# Shaping a minibinder against heme oxygenase

Heme oxygenase is the enzyme that breaks down heme. The site considered here is formed by several of its helices and neighbouring loops, and the binder is a miniprotein of 64 residues.

Target sequence: MKTVGGADEQKNSGLTELRHVSRKAHEAVDEAFSRFELADPQSYGDFLTAHARVLGAAEAYLSRHAVSLPVWRPRAELLKDDLRQMGLPVPAVHAECLPERDGTAMGVLYVLEGSRLGGRVLSGCVAEGLPRAYLLAFHRKGEWPAFLEKLGQYLDESDAVRRQAVTEGAVATFALFRKSAERQG

Starting binder sequence: MDEKELIKELKSLFKKIGYKNFYFHPYLLMGSTKDFSGLSPKQLVKAAIKKAKEYIKNNKYFKQ

Predicted starting complex, target first:
Amino acid sequence: MKTVGGADEQKNSGLTELRHVSRKAHEAVDEAFSRFELADPQSYGDFLTAHARVLGAAEAYLSRHAVSLPVWRPRAELLKDDLRQMGLPVPAVHAECLPERDGTAMGVLYVLEGSRLGGRVLSGCVAEGLPRAYLLAFHRKGEWPAFLEKLGQYLDESDAVRRQAVTEGAVATFALFRKSAERQG
Amino acid sequence: MDEKELIKELKSLFKKIGYKNFYFHPYLLMGSTKDFSGLSPKQLVKAAIKKAKEYIKNNKYFKQ
């Protein structure tokens, strides 16, 4: 499939491959989250709860691997605050099923950083008056292109085993979010 | 077209590629080096619509 994008399409082959091989896992997450209607306060609360089941564990995982990662900004406390303001419980997060291979953490971060891209749009869909600090924690000036550059360099410096570990981290993270979105109640 | 109408168009494009409810699909933007932080909500929705149309045009593997 040819890429038909503007002058701003990234050209790094490792990034292209990562995005391609993780596409179905990503689509499954987006499909699972499509059941939430953010304009409905109860459904929005369910949306935040589904994210909260995973985000804190994923960010704790990243903190344990911080030396090997570019700088990133956590959102878990913002999400907890949104839930508390809505009078909703913060779900317990006991265990994560994220791999512990060299390279996996960069794949986890890829998913979390990618998830910021839509926050401004999604925040506009939330019922008026509800807290949305989590969704509003999107990229600051330059953060996304800088992240892509660092990830691309990381993949360029990686052997095939580490590139596969990056993919596994991304797919595992998508799967955790998908499963959380699919939970009844 | 205001933001609400653009969001309806984006939802329609997602339904066309097999998604049943509204969601924003960050995958559409993750292949771009653009600094999205400077875009208004309306501009960001327009960017997503453009990418969705390009994706549909170039990827015949989505269910119809």

Every structure and every verdict on binding here comes from computation, not measurement. Each design makes two substitutions in the running best, which at first is the starting binder.

## The binder's second helix and its surroundings

What happens on changing phenylalanine 22 to tyrosine and glycine 31 to arginine? Phe22 grazes target Ser34, while Gly31 shares a backbone hydrogen bond with target Gln10.

The pair is expected to reduce affinity and is dropped. Tyr22 reaches target Leu122 and Cys125, but Arg31 loses the backbone bond and only brushes target Arg19, whose like charge may repel it.

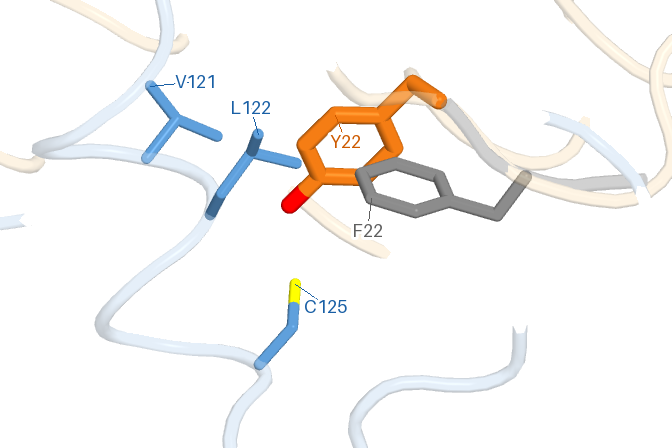
Phenylalanine 22 to tyrosine beside target Val121, Leu122 and Cys125, with the old side chain gray, the new one orange and target residues blue. These views use one predicted model apiece and draw its polar contacts as dashes; the discussion ignores those that don't recur across predictions.

How does the binder respond to proline 26 to glycine with leucine 44 to lysine? Pro26 rests on target Leu117, and Leu44 on target Arg120 and Val121.

Predicted affinity falls sharply, so the starting binder stays. No reliable complex emerges, but glycine may loosen the helix, and lysine may sit poorly beside the target's positive Arg120.

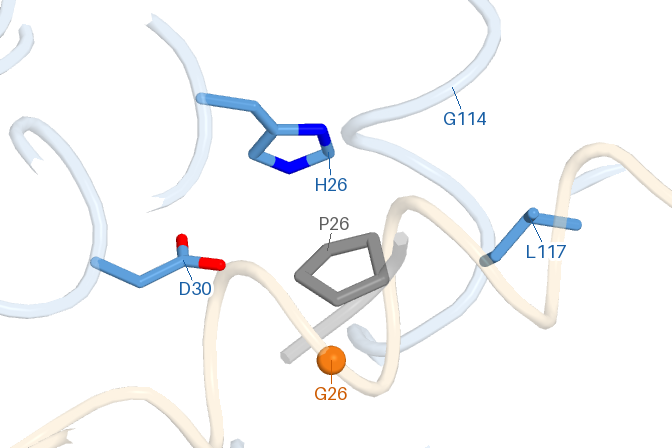
Proline 26 to glycine, laid onto the earlier pose, near target His26, Asp30, Gly114 and Leu117.

What about histidine 25 to phenylalanine and proline 26 to glutamine? His25 touches target His26 and hydrogen-bonds to target Asp30, while Pro26 meets target Leu117.

This design is expected to enhance affinity and becomes the running best. Phe25 lies against target Gly118 and Val121, and Gln26 hydrogen-bonds to that glycine's backbone. Glycine leaves a helix's backbone exposed, which plausibly suits both a flat ring and an amide, though neither substitution can be credited alone.

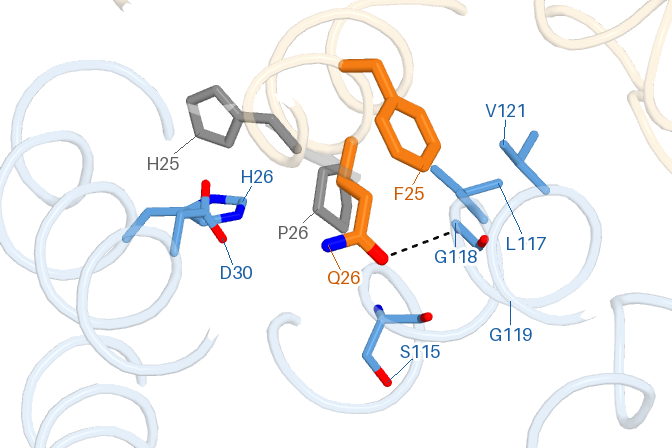
Histidine 25 to phenylalanine and proline 26 to glutamine, with target His26, Asp30, Leu117, Gly118 and Val121.

What follows from methionine 30 to phenylalanine and glycine 31 to methionine? Met30 nestles among target Tyr110, Gly114, Leu117 and Trp144, and Gly31 bonds to the backbone of target Gln10.

Affinity is expected to drop, and neither is kept. Phe30 gains target His26 and Val111 but leaves Leu117 and Trp144, while the backbone of Met31 bonds to target Arg19 instead of Gln10. A rigid ring may fit this pocket less well than flexible methionine, or the cost may lie in replacing glycine.

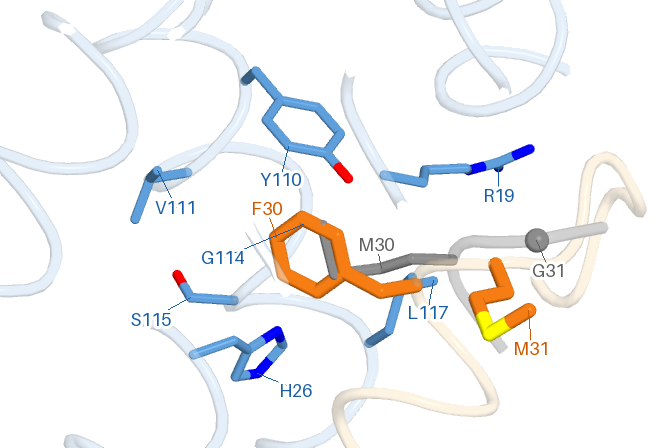
Methionine 30 to phenylalanine and glycine 31 to methionine, with target Arg19, His26, Tyr110, Val111, Gly114 and Leu117.

## The binder's central loop and flanking helices

What comes of aspartate 35 to lysine and lysine 60 to histidine? Asp35 touches target Lys141 and Pro145 and hydrogen-bonds to the backbone of target Gly142. Lys60 has no lasting target contact.

Together they are expected to reduce affinity greatly and are discarded. The binder cannot be placed with confidence. The likelier cause is Lys35, which cannot accept a hydrogen bond and would bring positive charge near target Lys141.

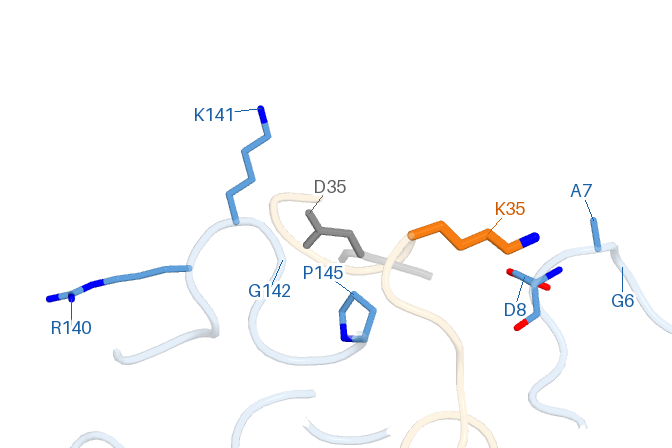
Aspartate 35 to lysine, laid onto the earlier pose, near target Asp8, Lys141, Gly142 and Pro145.

Do ring hydroxyls matter, as in phenylalanine 25 to tyrosine and tyrosine 27 to phenylalanine? Phe25 covers target Gly118 and Val121, while Tyr27 lies along target Arg19, Arg23 and His26.

Predicted affinity hardly moves, and the running best stands. Both rings keep their partners, and Tyr25 adds a hydrogen bond to the backbone of target Gly118. The rings seem to matter more than their hydroxyls.

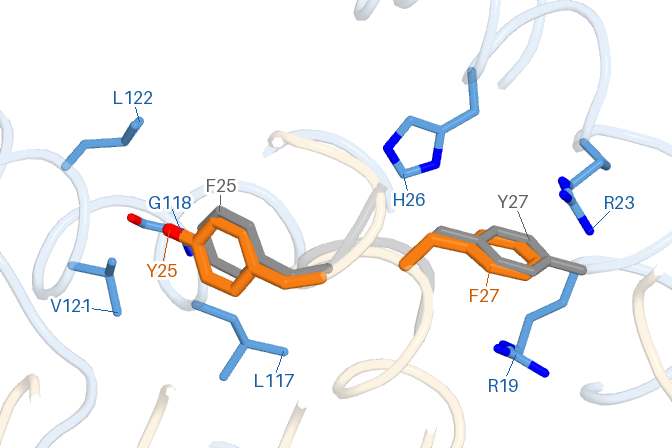
Phenylalanine 25 to tyrosine and tyrosine 27 to phenylalanine, with target Arg19, Arg23, His26, Gly118 and Val121.

How does the loop take serine 32 to asparagine and aspartate 35 to glycine? Ser32 hydrogen-bonds to target Asp8 and, through its backbone, Trp144. Asp35 meets target Lys141, Gly142 and Pro145.

A large loss of affinity is expected, and the design is set aside without a dependable bound structure. Glycine removes the aspartate side chain and may make the loop too mobile, although the bulkier Asn32 could also contribute.

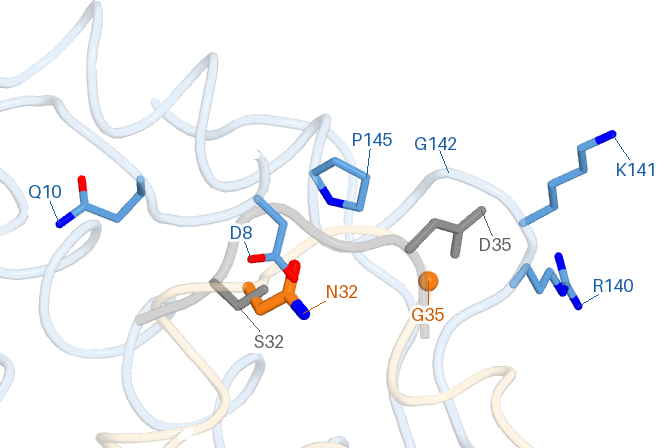
Serine 32 to asparagine and aspartate 35 to glycine, laid onto the earlier pose, near target Asp8, Lys141, Gly142 and Pro145.

What is the effect of threonine 33 to arginine and glutamine 64 to tryptophan? Thr33 hydrogen-bonds to the backbone of target Asp8 and touches Gln10, whereas Gln64 has no regular partner.

They are expected to leave affinity about the same and are not adopted. Arg33 moves to target Leu148, and Trp64 finds target His20 and Arg23. Lost contacts with target Asp8 and Gln10 may offset these gains.

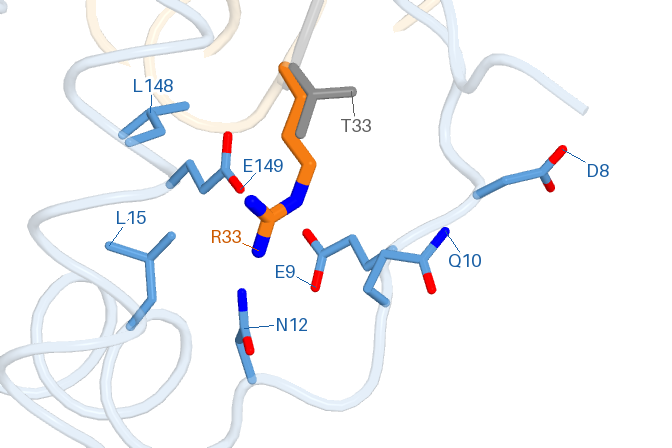
Threonine 33 to arginine, with target Asp8, Gln10 and Leu148.

Where do leucine 29 to lysine and lysine 51 to methionine lead? Leu29 leans on target Leu117, and Lys51 forms a salt bridge with target Asp8.

Modelled affinity drops steeply, so neither is retained. No trustworthy arrangement is found. Putting a charge against the target's leucine and removing a salt bridge could each be costly.

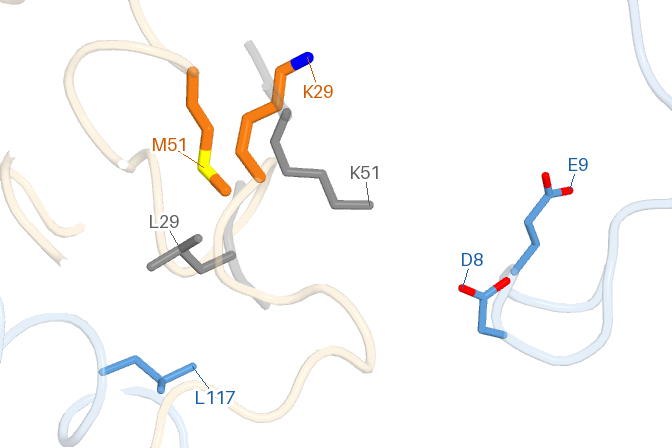
Leucine 29 to lysine and lysine 51 to methionine, with target Asp8, Glu9 and Leu117.

## Along the target helix from Arg19 to Ser34

How do tyrosine 27 to serine and leucine 44 to isoleucine fare? Tyr27 lies along target Arg19, Arg23 and His26, and Leu44 now touches only target Val121.

The substitutions are expected to enhance affinity, and both enter the running best. Ser27 keeps target His26 and hydrogen-bonds to Asp30, while Ile44 meets target Arg120 and Val121. Binder Asn21 also shifts from target Asp30 to Ser34. The gain could come from the new polar contacts or from a snugger fit of isoleucine.

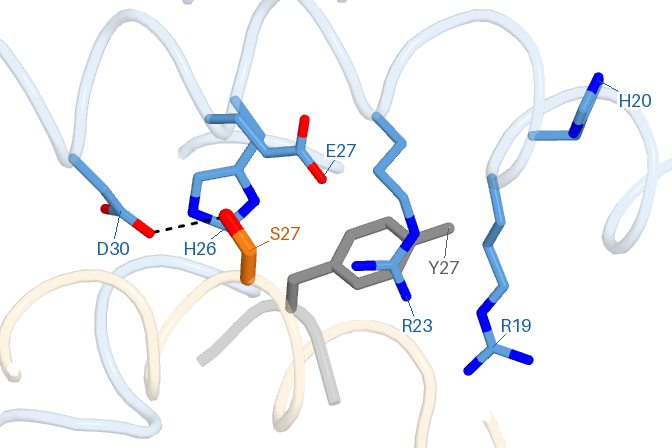
Tyrosine 27 to serine, with target Arg19, Arg23, His26 and Asp30.

What if phenylalanine 24 to tyrosine accompanies serine 27 to tyrosine? Phe24 contacts target Glu27, Asp30 and Glu31, and Ser27 touches target His26 and bonds to Asp30.

Lower affinity is predicted, leaving the running best unchanged. Tyr27 regains its earlier partners but gives up target Asp30, and Tyr24 keeps only target Glu27. Reduced contact with this acidic stretch may be responsible, but neither substitution is tested alone.

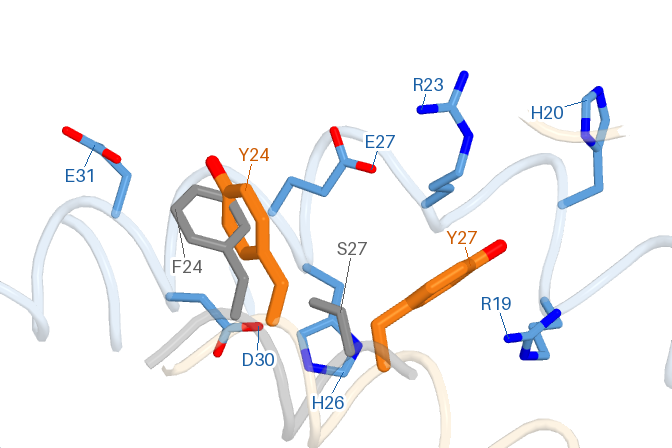
Phenylalanine 24 to tyrosine and serine 27 to tyrosine, with target Arg19, Arg23, His26, Glu27, Asp30 and Glu31.

## The rim of the interface

What do isoleucine 7 to lysine and lysine 34 to glutamate do? Ile7, in the first helix, makes no persistent target contact, and Lys34 only skims target Trp144 and Pro145.

They are expected to reduce affinity severely and are rejected. Contacts at both positions stay the same and do not explain the result, although binder Phe24 loses target Glu31 and binder Phe36 loses target Trp144. Lys7 might disturb the binder's own fold.

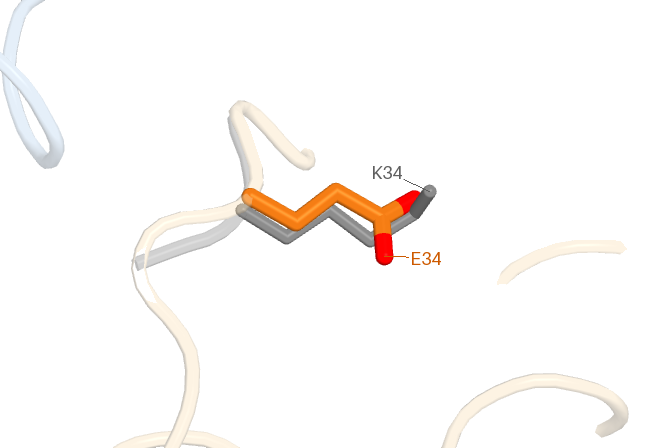
Lysine 34 to glutamate, with no target residue close enough to be drawn.

Does anything change with threonine 33 to aspartate and tyrosine 55 to glutamate? In the running best, Thr33 rests on target Leu148, and Tyr55 has no stable partner.

Expected affinity stays level, and neither is carried forward. Asp33 forms a salt bridge with target Arg19, and Glu55 another with target Arg23. Such pairs may only just repay the cost of taking charges out of water.

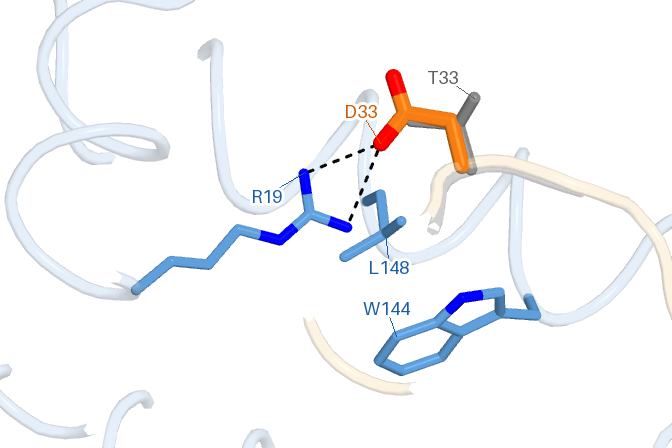
Threonine 33 to aspartate, with target Arg19, Trp144 and Leu148.

## Around the start of the binder's second helix

What results from tyrosine 23 to phenylalanine with threonine 33 to aspartate? Tyr23 sits among target Asp30, Phe33, Ser34 and Leu122, and Thr33 touches target Leu148.

No clear change in affinity is predicted, so the running best remains. Phe23 keeps those neighbours and adds target Leu38 and Phe47, while Asp33 again pairs with target Arg19. The largely hydrophobic pocket appears to accept either ring.

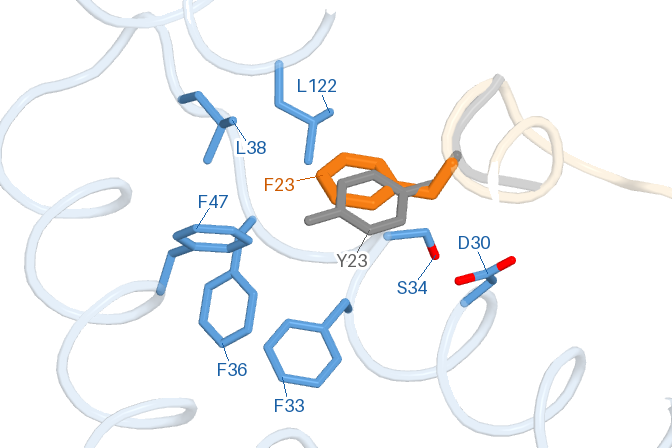
Tyrosine 23 to phenylalanine, with target Asp30, Phe33, Ser34, Leu38, Phe47 and Leu122.

And what of tyrosine 23 to leucine with proline 41 to methionine? Tyr23 occupies that same pocket, and Pro41, in the third helix, meets target Arg120 and Val121.

This design is expected to reduce affinity markedly and is dropped, with no credible complex to inspect. Leucine may fill the pocket less well than an aromatic ring, or the third helix may need proline's rigidity.

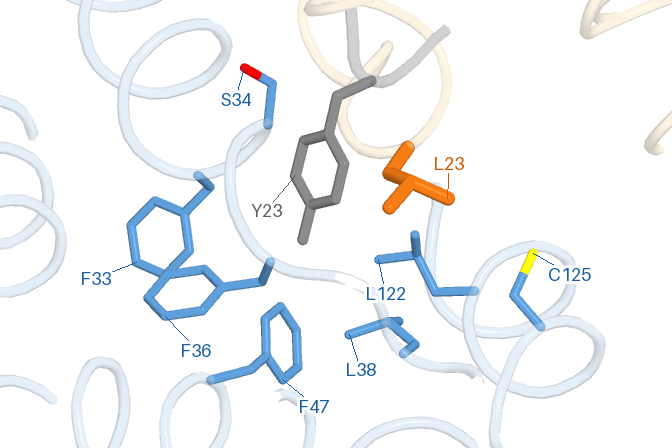
Tyrosine 23 to leucine, with target Phe33, Ser34, Leu38, Phe47 and Leu122.

How does tyrosine 19 to isoleucine combine with serine 27 to tyrosine? Tyr19 touches and hydrogen-bonds to target Glu27, while Ser27 engages target His26 and Asp30.

Enhanced affinity is expected, making this the running best. Ile19 only grazes target Arg23, and Tyr27 again lies along target Arg19, Arg23 and His26. Binder Asn21 returns to target Asp30, and binder Gln26 touches target Gly118. Since serine 27 to tyrosine appears in both a gain and a loss, the accompanying substitution probably matters, though Ile19's scant contact does not explain how.

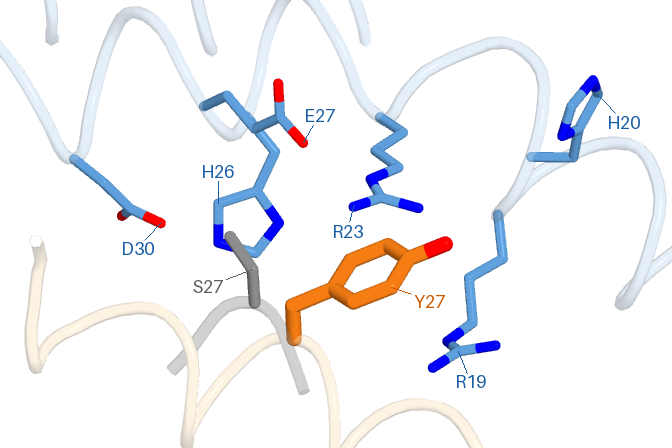
Serine 27 to tyrosine, with target Arg19, Arg23, His26, Glu27 and Asp30.

## The whole interface

That last design is the best overall, with far higher predicted affinity than the start. It carries tyrosine 19 to isoleucine, histidine 25 to phenylalanine, proline 26 to glutamine and leucine 44 to isoleucine.

Final binder sequence: MDEKELIKELKSLFKKIGIKNFYFFQYLLMGSTKDFSGLSPKQIVKAAIKKAKEYIKNNKYFKQ

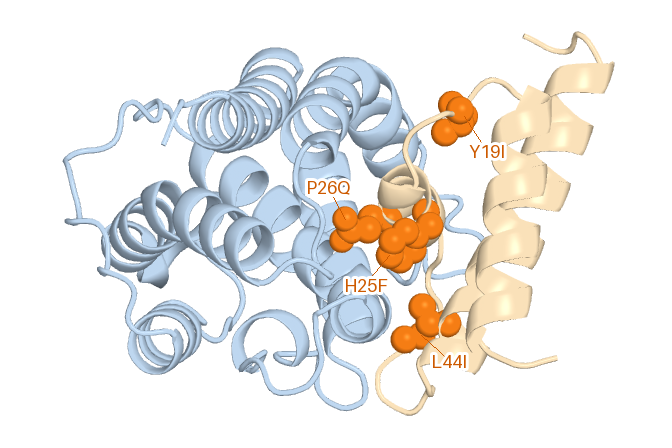
The final complex, with the target pale blue, the binder pale orange and side chains that differ from the start as orange spheres.

What does this target want from a binder? Because substitutions come in pairs, each preference is an inference. The predictions favor a largely hydrophobic second helix, with an aromatic ring at binder position 23 against target Phe33, Phe47 and Leu122, and another at 25 over target Gly118 and Val121. They also favor glutamine at 26, leucine at 29 against target Leu117, and methionine at 30 among target Tyr110, Gly114 and Trp144. Binder position 27 accepts a ring or serine depending on its neighbours, with tyrosine faring best alongside Ile19.

Beyond these, the predictions favor keeping binder Gly31, with Ser32 and Asp35 as short hydrogen-bonding residues facing the target's loops, and Pro41 and Ile44 as nonpolar cover for target Arg120 and Val121. Extra salt bridges at the rim bring no predicted gain. The changes to avoid are bulk at binder position 31, glycine at 26 or 35, and lysine in place of Ile7, Leu29, Asp35 or Leu44, as every design with one of those lysines is predicted to bind far more weakly.